# Editing a nanobody against HisH

The target is imidazole glycerol phosphate synthase subunit HisH from Oceanobacillus iheyensis.

Target sequence: MIAIIDYGAGNIKSLQFALDKLNKHSIVTTEAAEIKQADSIILPGVGAFKDAMEAIRQLQLDSVIQEEAQKGKPILGICLGMQLFYEQSLENGDWEGLGLLKGSIKRISGEVKVPHMGWNTLDIQQASPLFDSKLENPYVYFVHSYAVSSFEENTLLASSQYGQLIPAIVQKGNITGMQFHPEKSGEFGIELLKRYEEMIR

Starting nanobody, numbered sequentially along the chain: EVQLVESGGGLVQPGGSLTLSCAASGFTIEDYGTAWYRQAPGKKRELVAGISNNGSTFYMDSVKGRFTISRDNAKNSVYLQMNSLRAEDTAVYYCATTLLEDGILEDVWGQGTLVTVSS

The two are predicted to dock like this:
């Protein structure tokens, strides 16, 4: 059972549809008991970092997420959900995140159109069961204006180039983040989700 | 209301060419990524080609070298130029864009245009 946390943001319907293609049962929930009983957690999201953290705290889900992560429960953050794992975001201010990963979030810089909106490739930075040593058609769909700007280098599994290096897949133990939307990334994105689900079993 | 409308499909002989159009209304197509998909009878819908907001393009191996995706910002449209068509290119072709509005990702799909490659 996969718990998808619904704090009022994100593209949950498309994510559930993608999991259904993989024959993976998911529930959409804000209930601590259901999150604790689940085999794994997905934290989705789009939109403002501050608003997401406020919603999570008002629902008292921040402690549940942090506790389940410390117990070793697999947690996947998608887009904004990945960014919420970090200690800090400078998105329109200076906001504290969940602090599961060391680092910070800043606006995408360089002479590029912001937001990063559309298809880009992944470059492997470390070997992982998530992908073969050679990627075939590794196009994924990005939609974000902010990116991880400081991070622990050993957590970086894959990156993209868009004005700067974009951490695209990060992992530390049971905590995995994807900056893109695998549910919107065609067959390659579905294969990533399939391999993720196989890896965490 | 946001829409994508495909046009330009039809019957063509093997080796022929067609240009598909994807016209957007209700939003600025340049601000988003757009992709073409196709679905042949009895098969899964598959990604064919895409274009990002910054103009970068990609093609699946099955069409690389034969198909070209482009965007005309003045006409708010995306195009798929299909050359050297083969029988296996017969499918309904769809364009799709994912919008971000008020913290919600919304997929917008056209209704599709049929391409038939036959003698």
């Amino acid at each position: 059972m996969i718990a998808i946390i619904d704090y009022g943001a994100g593209n949950i319907k498309s994510l559930q549809f993608a999991l259904d293609k993989l024959n993976k049962h998911s529930i959409v929930t804000t209930e601590a008991a259901e999150i604790k009983q689940a085999d794994s957690i997905i934290l989705p999201g789009v939109g403002a970092f501050k608003d997401a953290m406020e919603a999570i705290r008002q629902l008292q889900l921040d402690s549940v997420i942090q506790e389940e992560a410390q117990k070793g429960k697999p947690i996947l953050g998608i887009c904004l959900g990945m960014q919420l794992f970090y200690e800090q975001s400078l998105e329109n201010g200076d906001w504290e995140g969940l602090g599961l990963l060391k680092g910070s979030i800043k606006r995408i810089s360089g002479e590029v159109k912001v937001p990063h909106m559309g298809w880009n490739t992944l470059d492997i930075q470390q070997a992982s069961p998530l992908f073969d040593s050679k990627l075939e058609n590794p196009y994924v769909y990005f939609v974000h204006s902010y990116a991880v700007s400081s991070f622990e280098e050993n957590t970086l599994l894959a990156s993209s180039q868009y004005g700067q290096l974009i951490p695209a897949i990060v992992q530390k133990g049971n905590i995995t983040g994807m900056q893109f939307h695998p549910e919107k990334s065609g067959e390659f994105g579905i294969e990533l989700l399939k391999r993720y689900e196989e890896m965490i079993r | 209301e946001v829409q994508l409308v495909e046009s330009g499909g039809g019957l063509v002989q093997p080796g022929g060419s067609l240009t598909l159009s994807c016209a957007a209304s209700g939003f600025t197509i340049e601000d988003y990524g757009t992709a073409w998909y196709r679905q042949a009878p009895g098969k899964k819908r598959e990604l064919v080609a895409g274009i990002s907001n910054n103009g970068s393009t990609f093609y699946m191996d099955s069409v690389k070298g034969r198909f070209t995706i482009s965007r005309d910002n003045a006409k708010n449209s995306v195009y798929l130029q299909m050359n050297s068509l083969r029988a296996e290119d017969t499918a309904v072709y769809y364009c799709a864009t994912t919008l971000l509005e008020d913290g919600i990702l919304e997929d917008v799909w056209g209704q599709g245009t049929l391409v038939t490659v036959s003698s």

All structures and effects described here come from computational predictions assessed at the interface, and none is measured.

## Step 1: I104V

The binder's I104, in CDR3, only grazes the target's V46. Shortening it to valine leaves predicted affinity about the same, so the starting sequence remains the working design. V104 makes the same faint contact, which suggests that the missing methyl group contributes little.

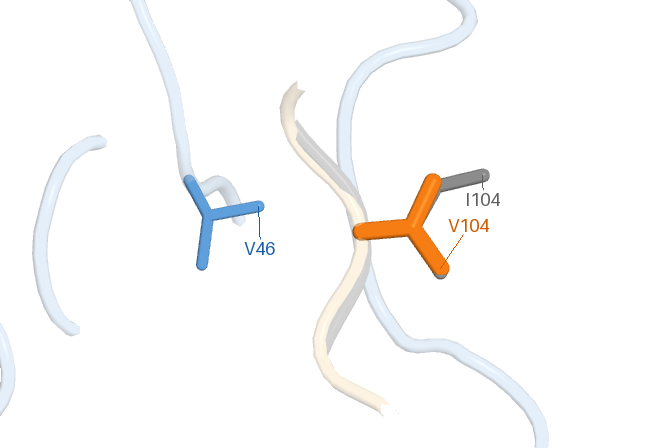
I104V beside the target's V46, with the old side chain in gray, the new one in orange and the target in blue. These views use one predicted model apiece and draw its polar contacts as dashes; a bond that most other predictions lack is treated as absent in the text.

## Step 2: N53W

N53, in CDR2, lies against the target's K113 and M117. It hydrogen bonds to the target backbone at P115, and its own backbone pairs with that of M117. With tryptophan here, the design is predicted to bind far more weakly, and N53 stays. No reliable pose emerges, but a bulky indole probably cannot fit where the chains approach so closely.

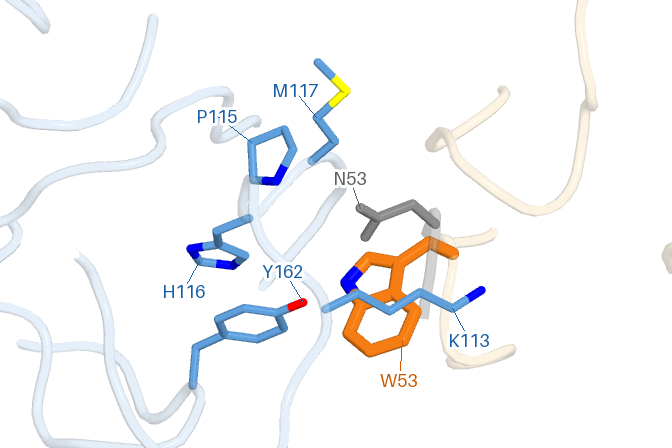
N53W with the target's K113, P115, H116, M117 and Y162.

## Step 3: N53F/L105Q

Phenylalanine now replaces the hydrogen-bonding N53, and glutamine replaces L105, a CDR3 residue that contacts the target's N11, V46, V143, H181 and K184. Predicted affinity decreases sharply, and neither edit is kept. The binder's placement is too uncertain to read contacts from. Losing a polar anchor and losing a hydrophobic one could both matter, and this step cannot separate them.

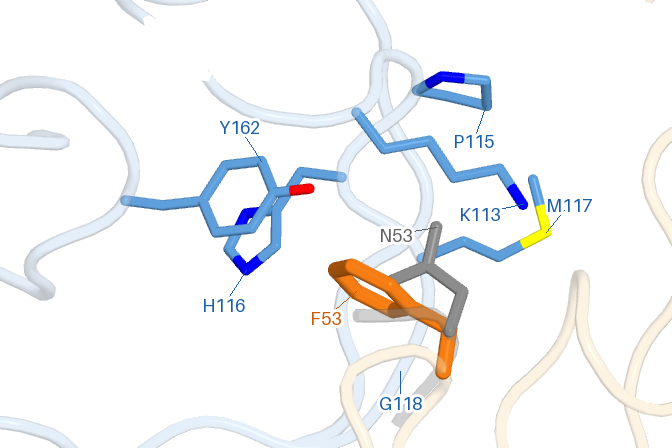
N53F near the target's K113, P115, M117 and Y162.

## Step 4: F58E

F58, in CDR2, rests against the target's aromatic W119 and Y139. The glutamate variant is predicted to bind more weakly and is set aside. E58 still reaches Y139, as the binder's L47 now does too, but it loses W119. A charged carboxylate is likely a poor substitute for a flat, nonpolar ring on this surface.

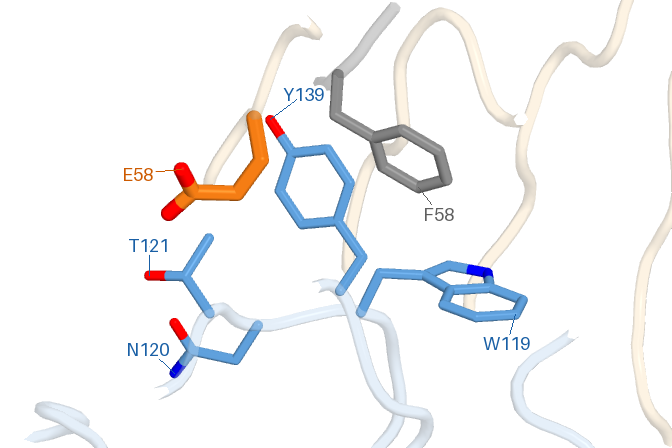
F58E with the target's W119, N120, T121 and Y139.

## Step 5: Y32F/A35L

Both edits fall in CDR1, where Y32 contacts the target's M117 and A35 contacts its W119. Together they cause a large decrease in predicted affinity, so the working design is unchanged. The model cannot place this variant with confidence. Leucine may crowd a space suited to alanine, or the tyrosine hydroxyl may matter, but neither edit is tested alone.

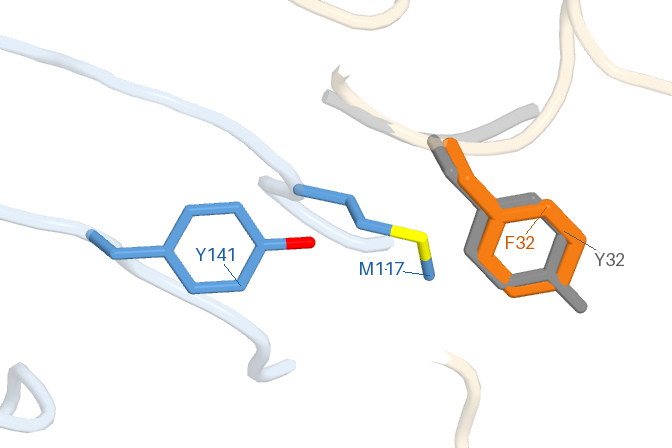
Y32F beside the target's M117 and Y141.

## Step 6: G33Y

G33, in CDR1, sits just within reach of the target's M117, G118 and Y141. When it becomes tyrosine, predicted affinity decreases greatly, and the edit is dropped. There is no dependable pose to inspect. A plausible reading is that the gap beside the glycine cannot hold a large, rigid ring.

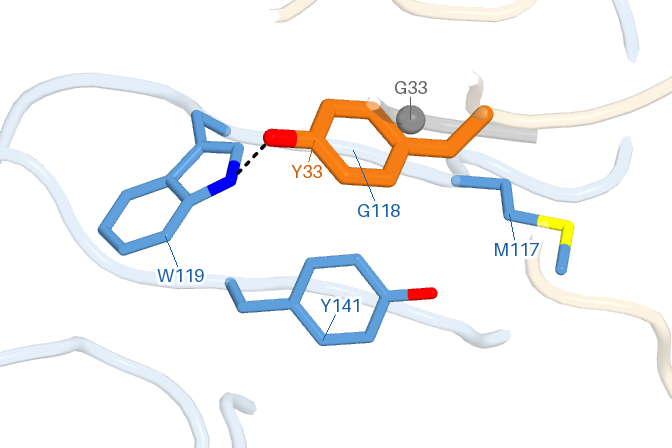
G33Y with the target's M117, G118, W119 and Y141.

## Step 7: N54D

N54, in CDR2, leans on the target's Y162, and aspartate keeps its shape while adding a negative charge. The variant is predicted to bind more tightly, so N54D enters the working design. D54 only brushes the target's Y162 and K113, so packing does not explain the gain. Attraction to the positive lysine may, since charges interact without close contact.

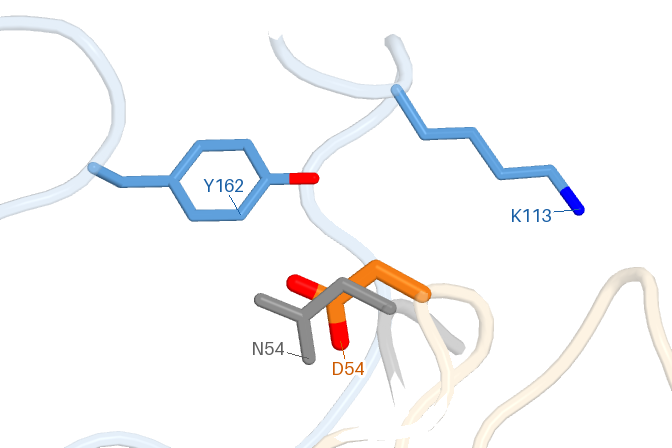
N54D near the target's K113 and Y162.

## Step 8: T98I

In the working design, T98 of CDR3 lies against the target's Y141 and K184. Isoleucine makes no appreciable difference to predicted affinity, and threonine is retained. I98 keeps those contacts and adds a hydrogen bond from its backbone to Y141. Both side chains branch at the beta carbon and may fill the site in much the same way.

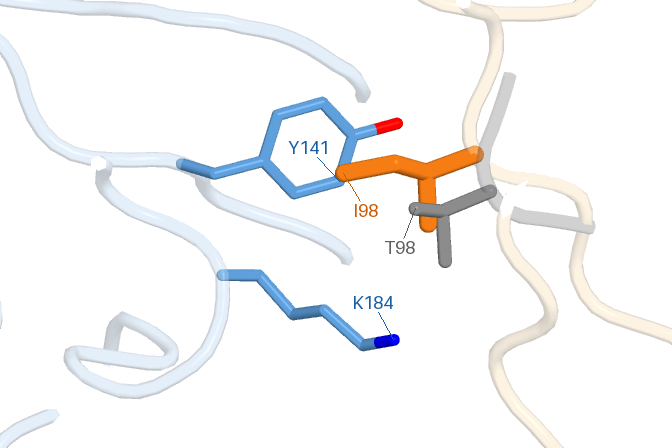
T98I with the target's Y141 and K184.

## Step 9: Y32W

This edit enlarges the CDR1 aromatic residue that sits on the target's M117. Predicted affinity decreases, and Y32 remains. W32 still meets M117, but the binder's S52 loses its packing against the target's G118. The larger ring may nudge CDR2 out of position, a reminder to look beyond the edited residue.

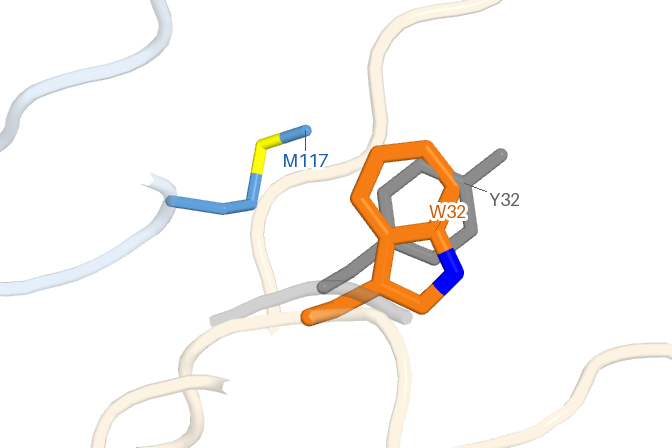
Y32W beside the target's M117.

## Step 10: D54G

D54 of CDR2 makes light contact with the target's K113 and Y162, and glycine removes its side chain altogether. The result is predicted to bind much more weakly, so D54 stays. Without a trustworthy pose, the cause is uncertain. Glycine gives up the charge and may also loosen the turn that positions the binder's N53.

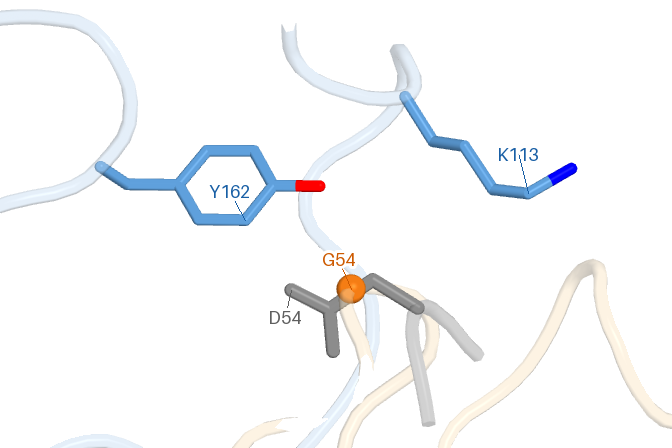
D54G near the target's K113 and Y162.

## Step 11: D31L/D54Y

Two binder aspartates change together: D31 in CDR1, which at this point skims the target's K113 and M117, and D54, near the target's K113 and Y162. Predicted affinity decreases steeply, and the pair is discarded.

Y54 packs against the target's H116 and Y162 and hydrogen bonds to its backbone at W119, while L31 keeps only a slight touch on M117. Neither reaches K113, and the binder's E30 loses its backbone hydrogen bond to that lysine. Removing negative charge around K113 likely costs more than the new contacts return, though each edit's share is unknown.

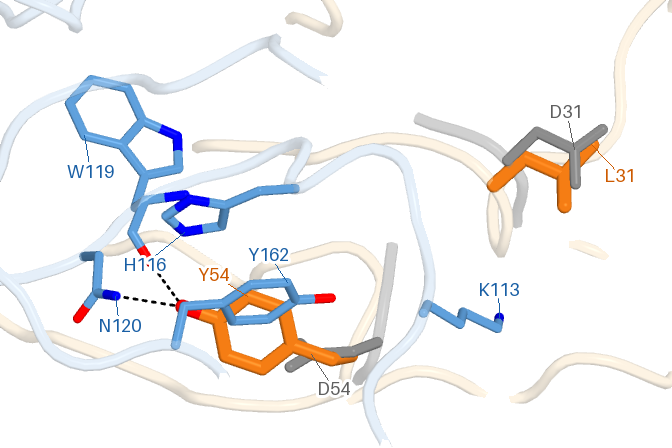
D31L/D54Y with the target's K113, H116, W119, N120 and Y162.

## Step 12: L105Q

L105Q now appears alone, replacing the CDR3 leucine that nestles among the target's V46, V143, H181 and K184. This design is predicted to bind more weakly and is not carried forward. Q105 keeps V46 and hydrogen bonds to H181 but no longer packs against V143 or K184, and the binder's L100 shifts from the target's V46 to M117. The polar bond apparently does not make up for the lost nonpolar packing.

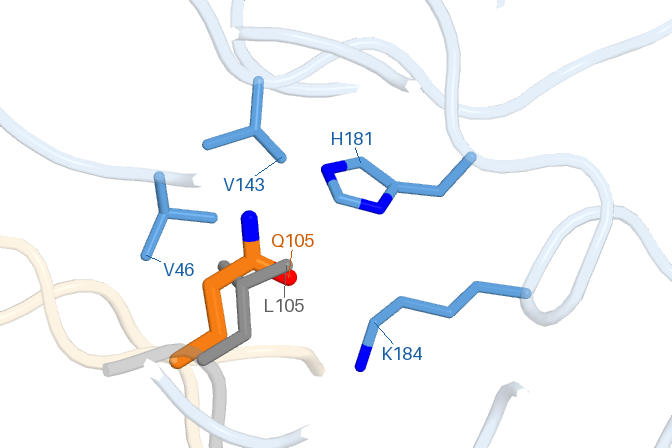
L105Q among the target's V46, V143, H181 and K184.

## Step 13: S52N/G103D

S52, in CDR2, contacts the target's G118 and hydrogen bonds to its backbone at W119. G103, in CDR3, lies loosely by the target's A9, G10, V46 and G47. With asparagine and aspartate in their places, predicted affinity increases greatly, and both edits join N54D in the working design.

N52 preserves the serine's interactions and adds packing against W119. D103 settles onto G47, although it comes near the like charge of the target's D51. A closer fit in either loop could account for the gain, so the credit belongs to the pair.

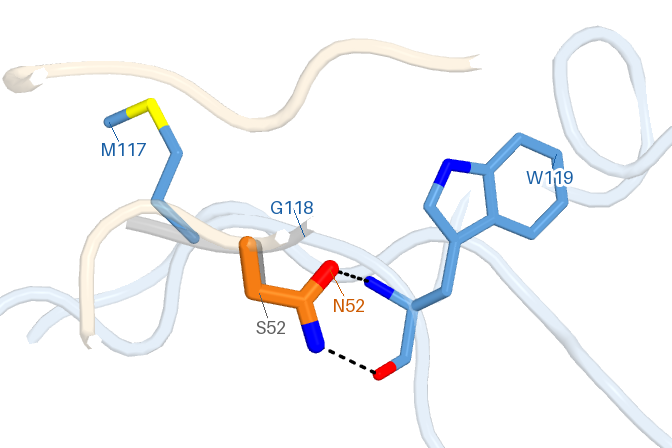
S52N with the target's M117, G118 and W119.

## Step 14: N52S/T98W

N52, which contacts the target's G118 and W119, returns to serine, while T98, against the target's Y141 and K184, becomes tryptophan. A large decrease in predicted affinity follows, so N52 and T98 both stay.

S52 keeps the hydrogen bond to W119 but loses the packing there. W98 reaches W119 as well as Y141 and K184, and the binder's D31 gains a salt bridge to the target's K113. These contacts do not readily explain so large a loss, which could stem from the reversion, the tryptophan's bulk or both.

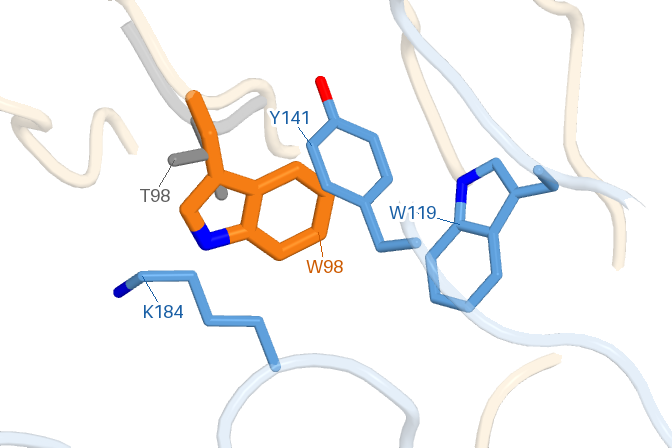
T98W with the target's W119, Y141 and K184.

## Step 15: G33M

Methionine puts a long, flexible side chain on G33, the CDR1 residue bordering the target's M117, G118 and Y141. Predicted affinity holds about level, and the working design keeps glycine. M33 packs against the target's G118, W119 and Y141, and the binder's D54 closes on the target's K113. However, the binder's N52 and T98 lose their packing on W119 and Y141, respectively. Methionine seems to fit by displacing its neighbors, so gains and losses may cancel.

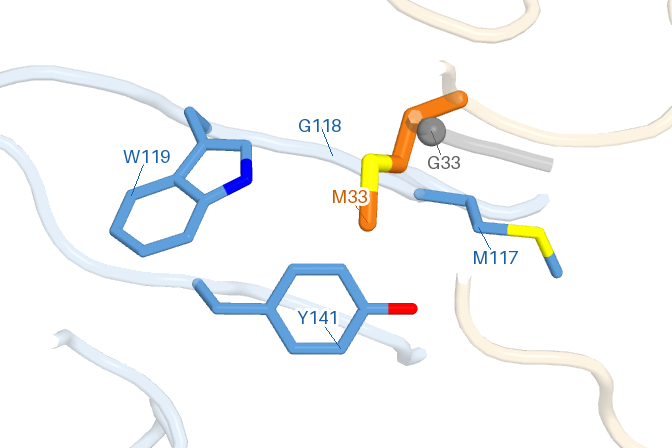
G33M with the target's M117, G118, W119 and Y141.

## Step 16: Y59Q/L105Y

Y59, in CDR2, lightly touches the target's N137 and Y139, and L105 of CDR3 contacts its N11, V46, V143, H181 and K184. With glutamine and tyrosine at these positions, the nanobody is predicted to bind more weakly, and both edits are left behind.

Q59 has no lasting contact with the target. Y105 keeps the leucine's partners and hydrogen bonds to H181 and, through its backbone, to N11, while the binder's D61 gains contact with N137. The added contacts give no clear account of the decrease, and either edit could be responsible.

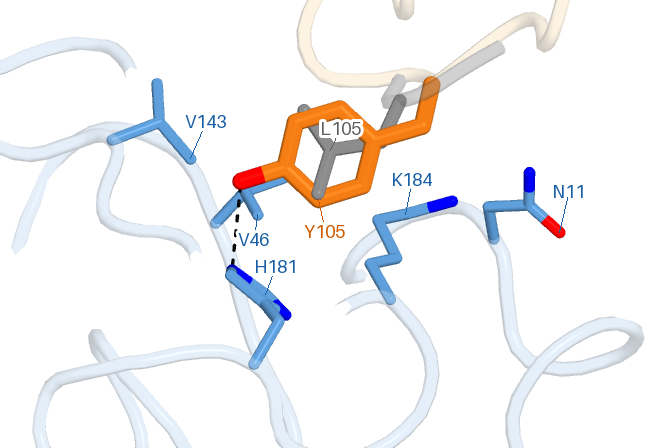
L105Y among the target's N11, V46, V143, H181 and K184.

## Step 17: G33A

Alanine adds a single methyl group to G33 of CDR1, next to the target's M117, G118 and Y141. Predicted affinity increases, and the working design takes the edit.

A33 touches the same residues just as lightly, but the binder's D54 now packs against the target's K113, and its D61 against the target's N137. The benefit may therefore be indirect. Alanine restricts the backbone more than glycine does and could steady it without the crowding suspected for methionine and, in an earlier background, tyrosine.

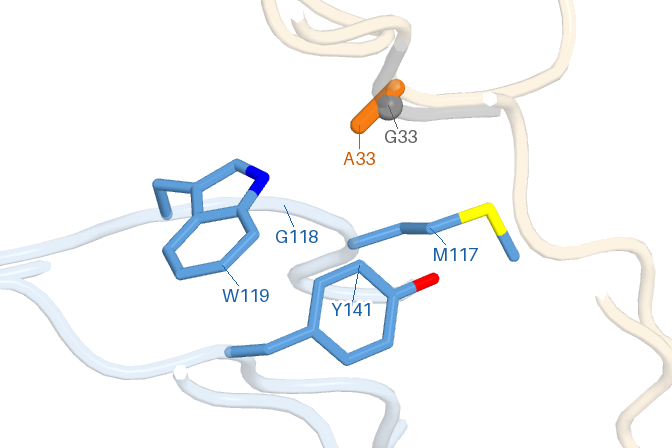
G33A with the target's M117, G118, W119 and Y141.

## The final design: G33A/S52N/N54D/G103D

The best design of the series is predicted to bind far more tightly than the start, and its interface is modelled with confidence.

Final sequence: EVQLVESGGGLVQPGGSLTLSCAASGFTIEDYATAWYRQAPGKKRELVAGINNDGSTFYMDSVKGRFTISRDNAKNSVYLQMNSLRAEDTAVYYCATTLLEDDILEDVWGQGTLVTVSS

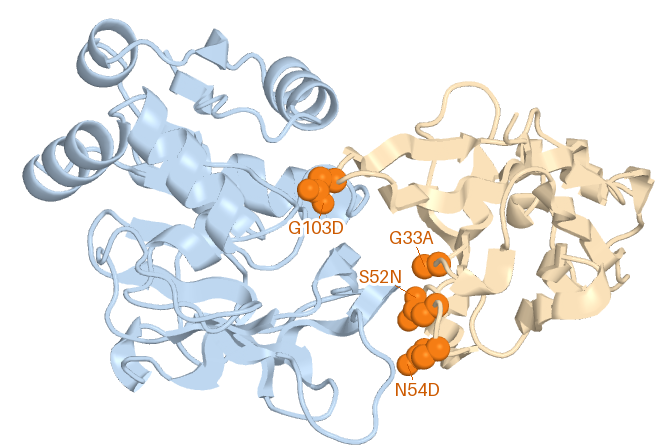
The final complex, with the target in pale blue, the binder in pale orange and the side chains of G33A/S52N/N54D/G103D as orange spheres.

## What this target wants from a binder

Along the target's stretch from K113 to W119, the predictions favor compact polar residues in CDR2. The binder's N52 and N53 hydrogen bond to the target backbone there, and its D54 supplies a negative charge near K113. Designs with an aromatic ring at binder position 53, or with D54 changed to glycine or tyrosine, are all predicted to bind much more weakly, though some carry a second edit.

On the nonpolar patches, the predictions favor aromatic or aliphatic partners: the binder's Y32 on the target's M117, its F58 on the target's W119 and Y139, and its L105 among the target's V46, V143 and H181. They argue against tryptophan at 32, glutamate at 58 and glutamine at 105. Elsewhere in CDR3, D103, favored together with N52, covers the target's V46 and G47, and the unedited D107 forms a salt bridge with the target's K184.

At binder position 33, the predictions favor the small alanine, with methionine merely tolerated and tyrosine best avoided. The conservative edits T98I and I104V matter little. Overall, modest changes that preserve neighboring contacts fare better in these predictions than large side chains, even ones that add contacts of their own.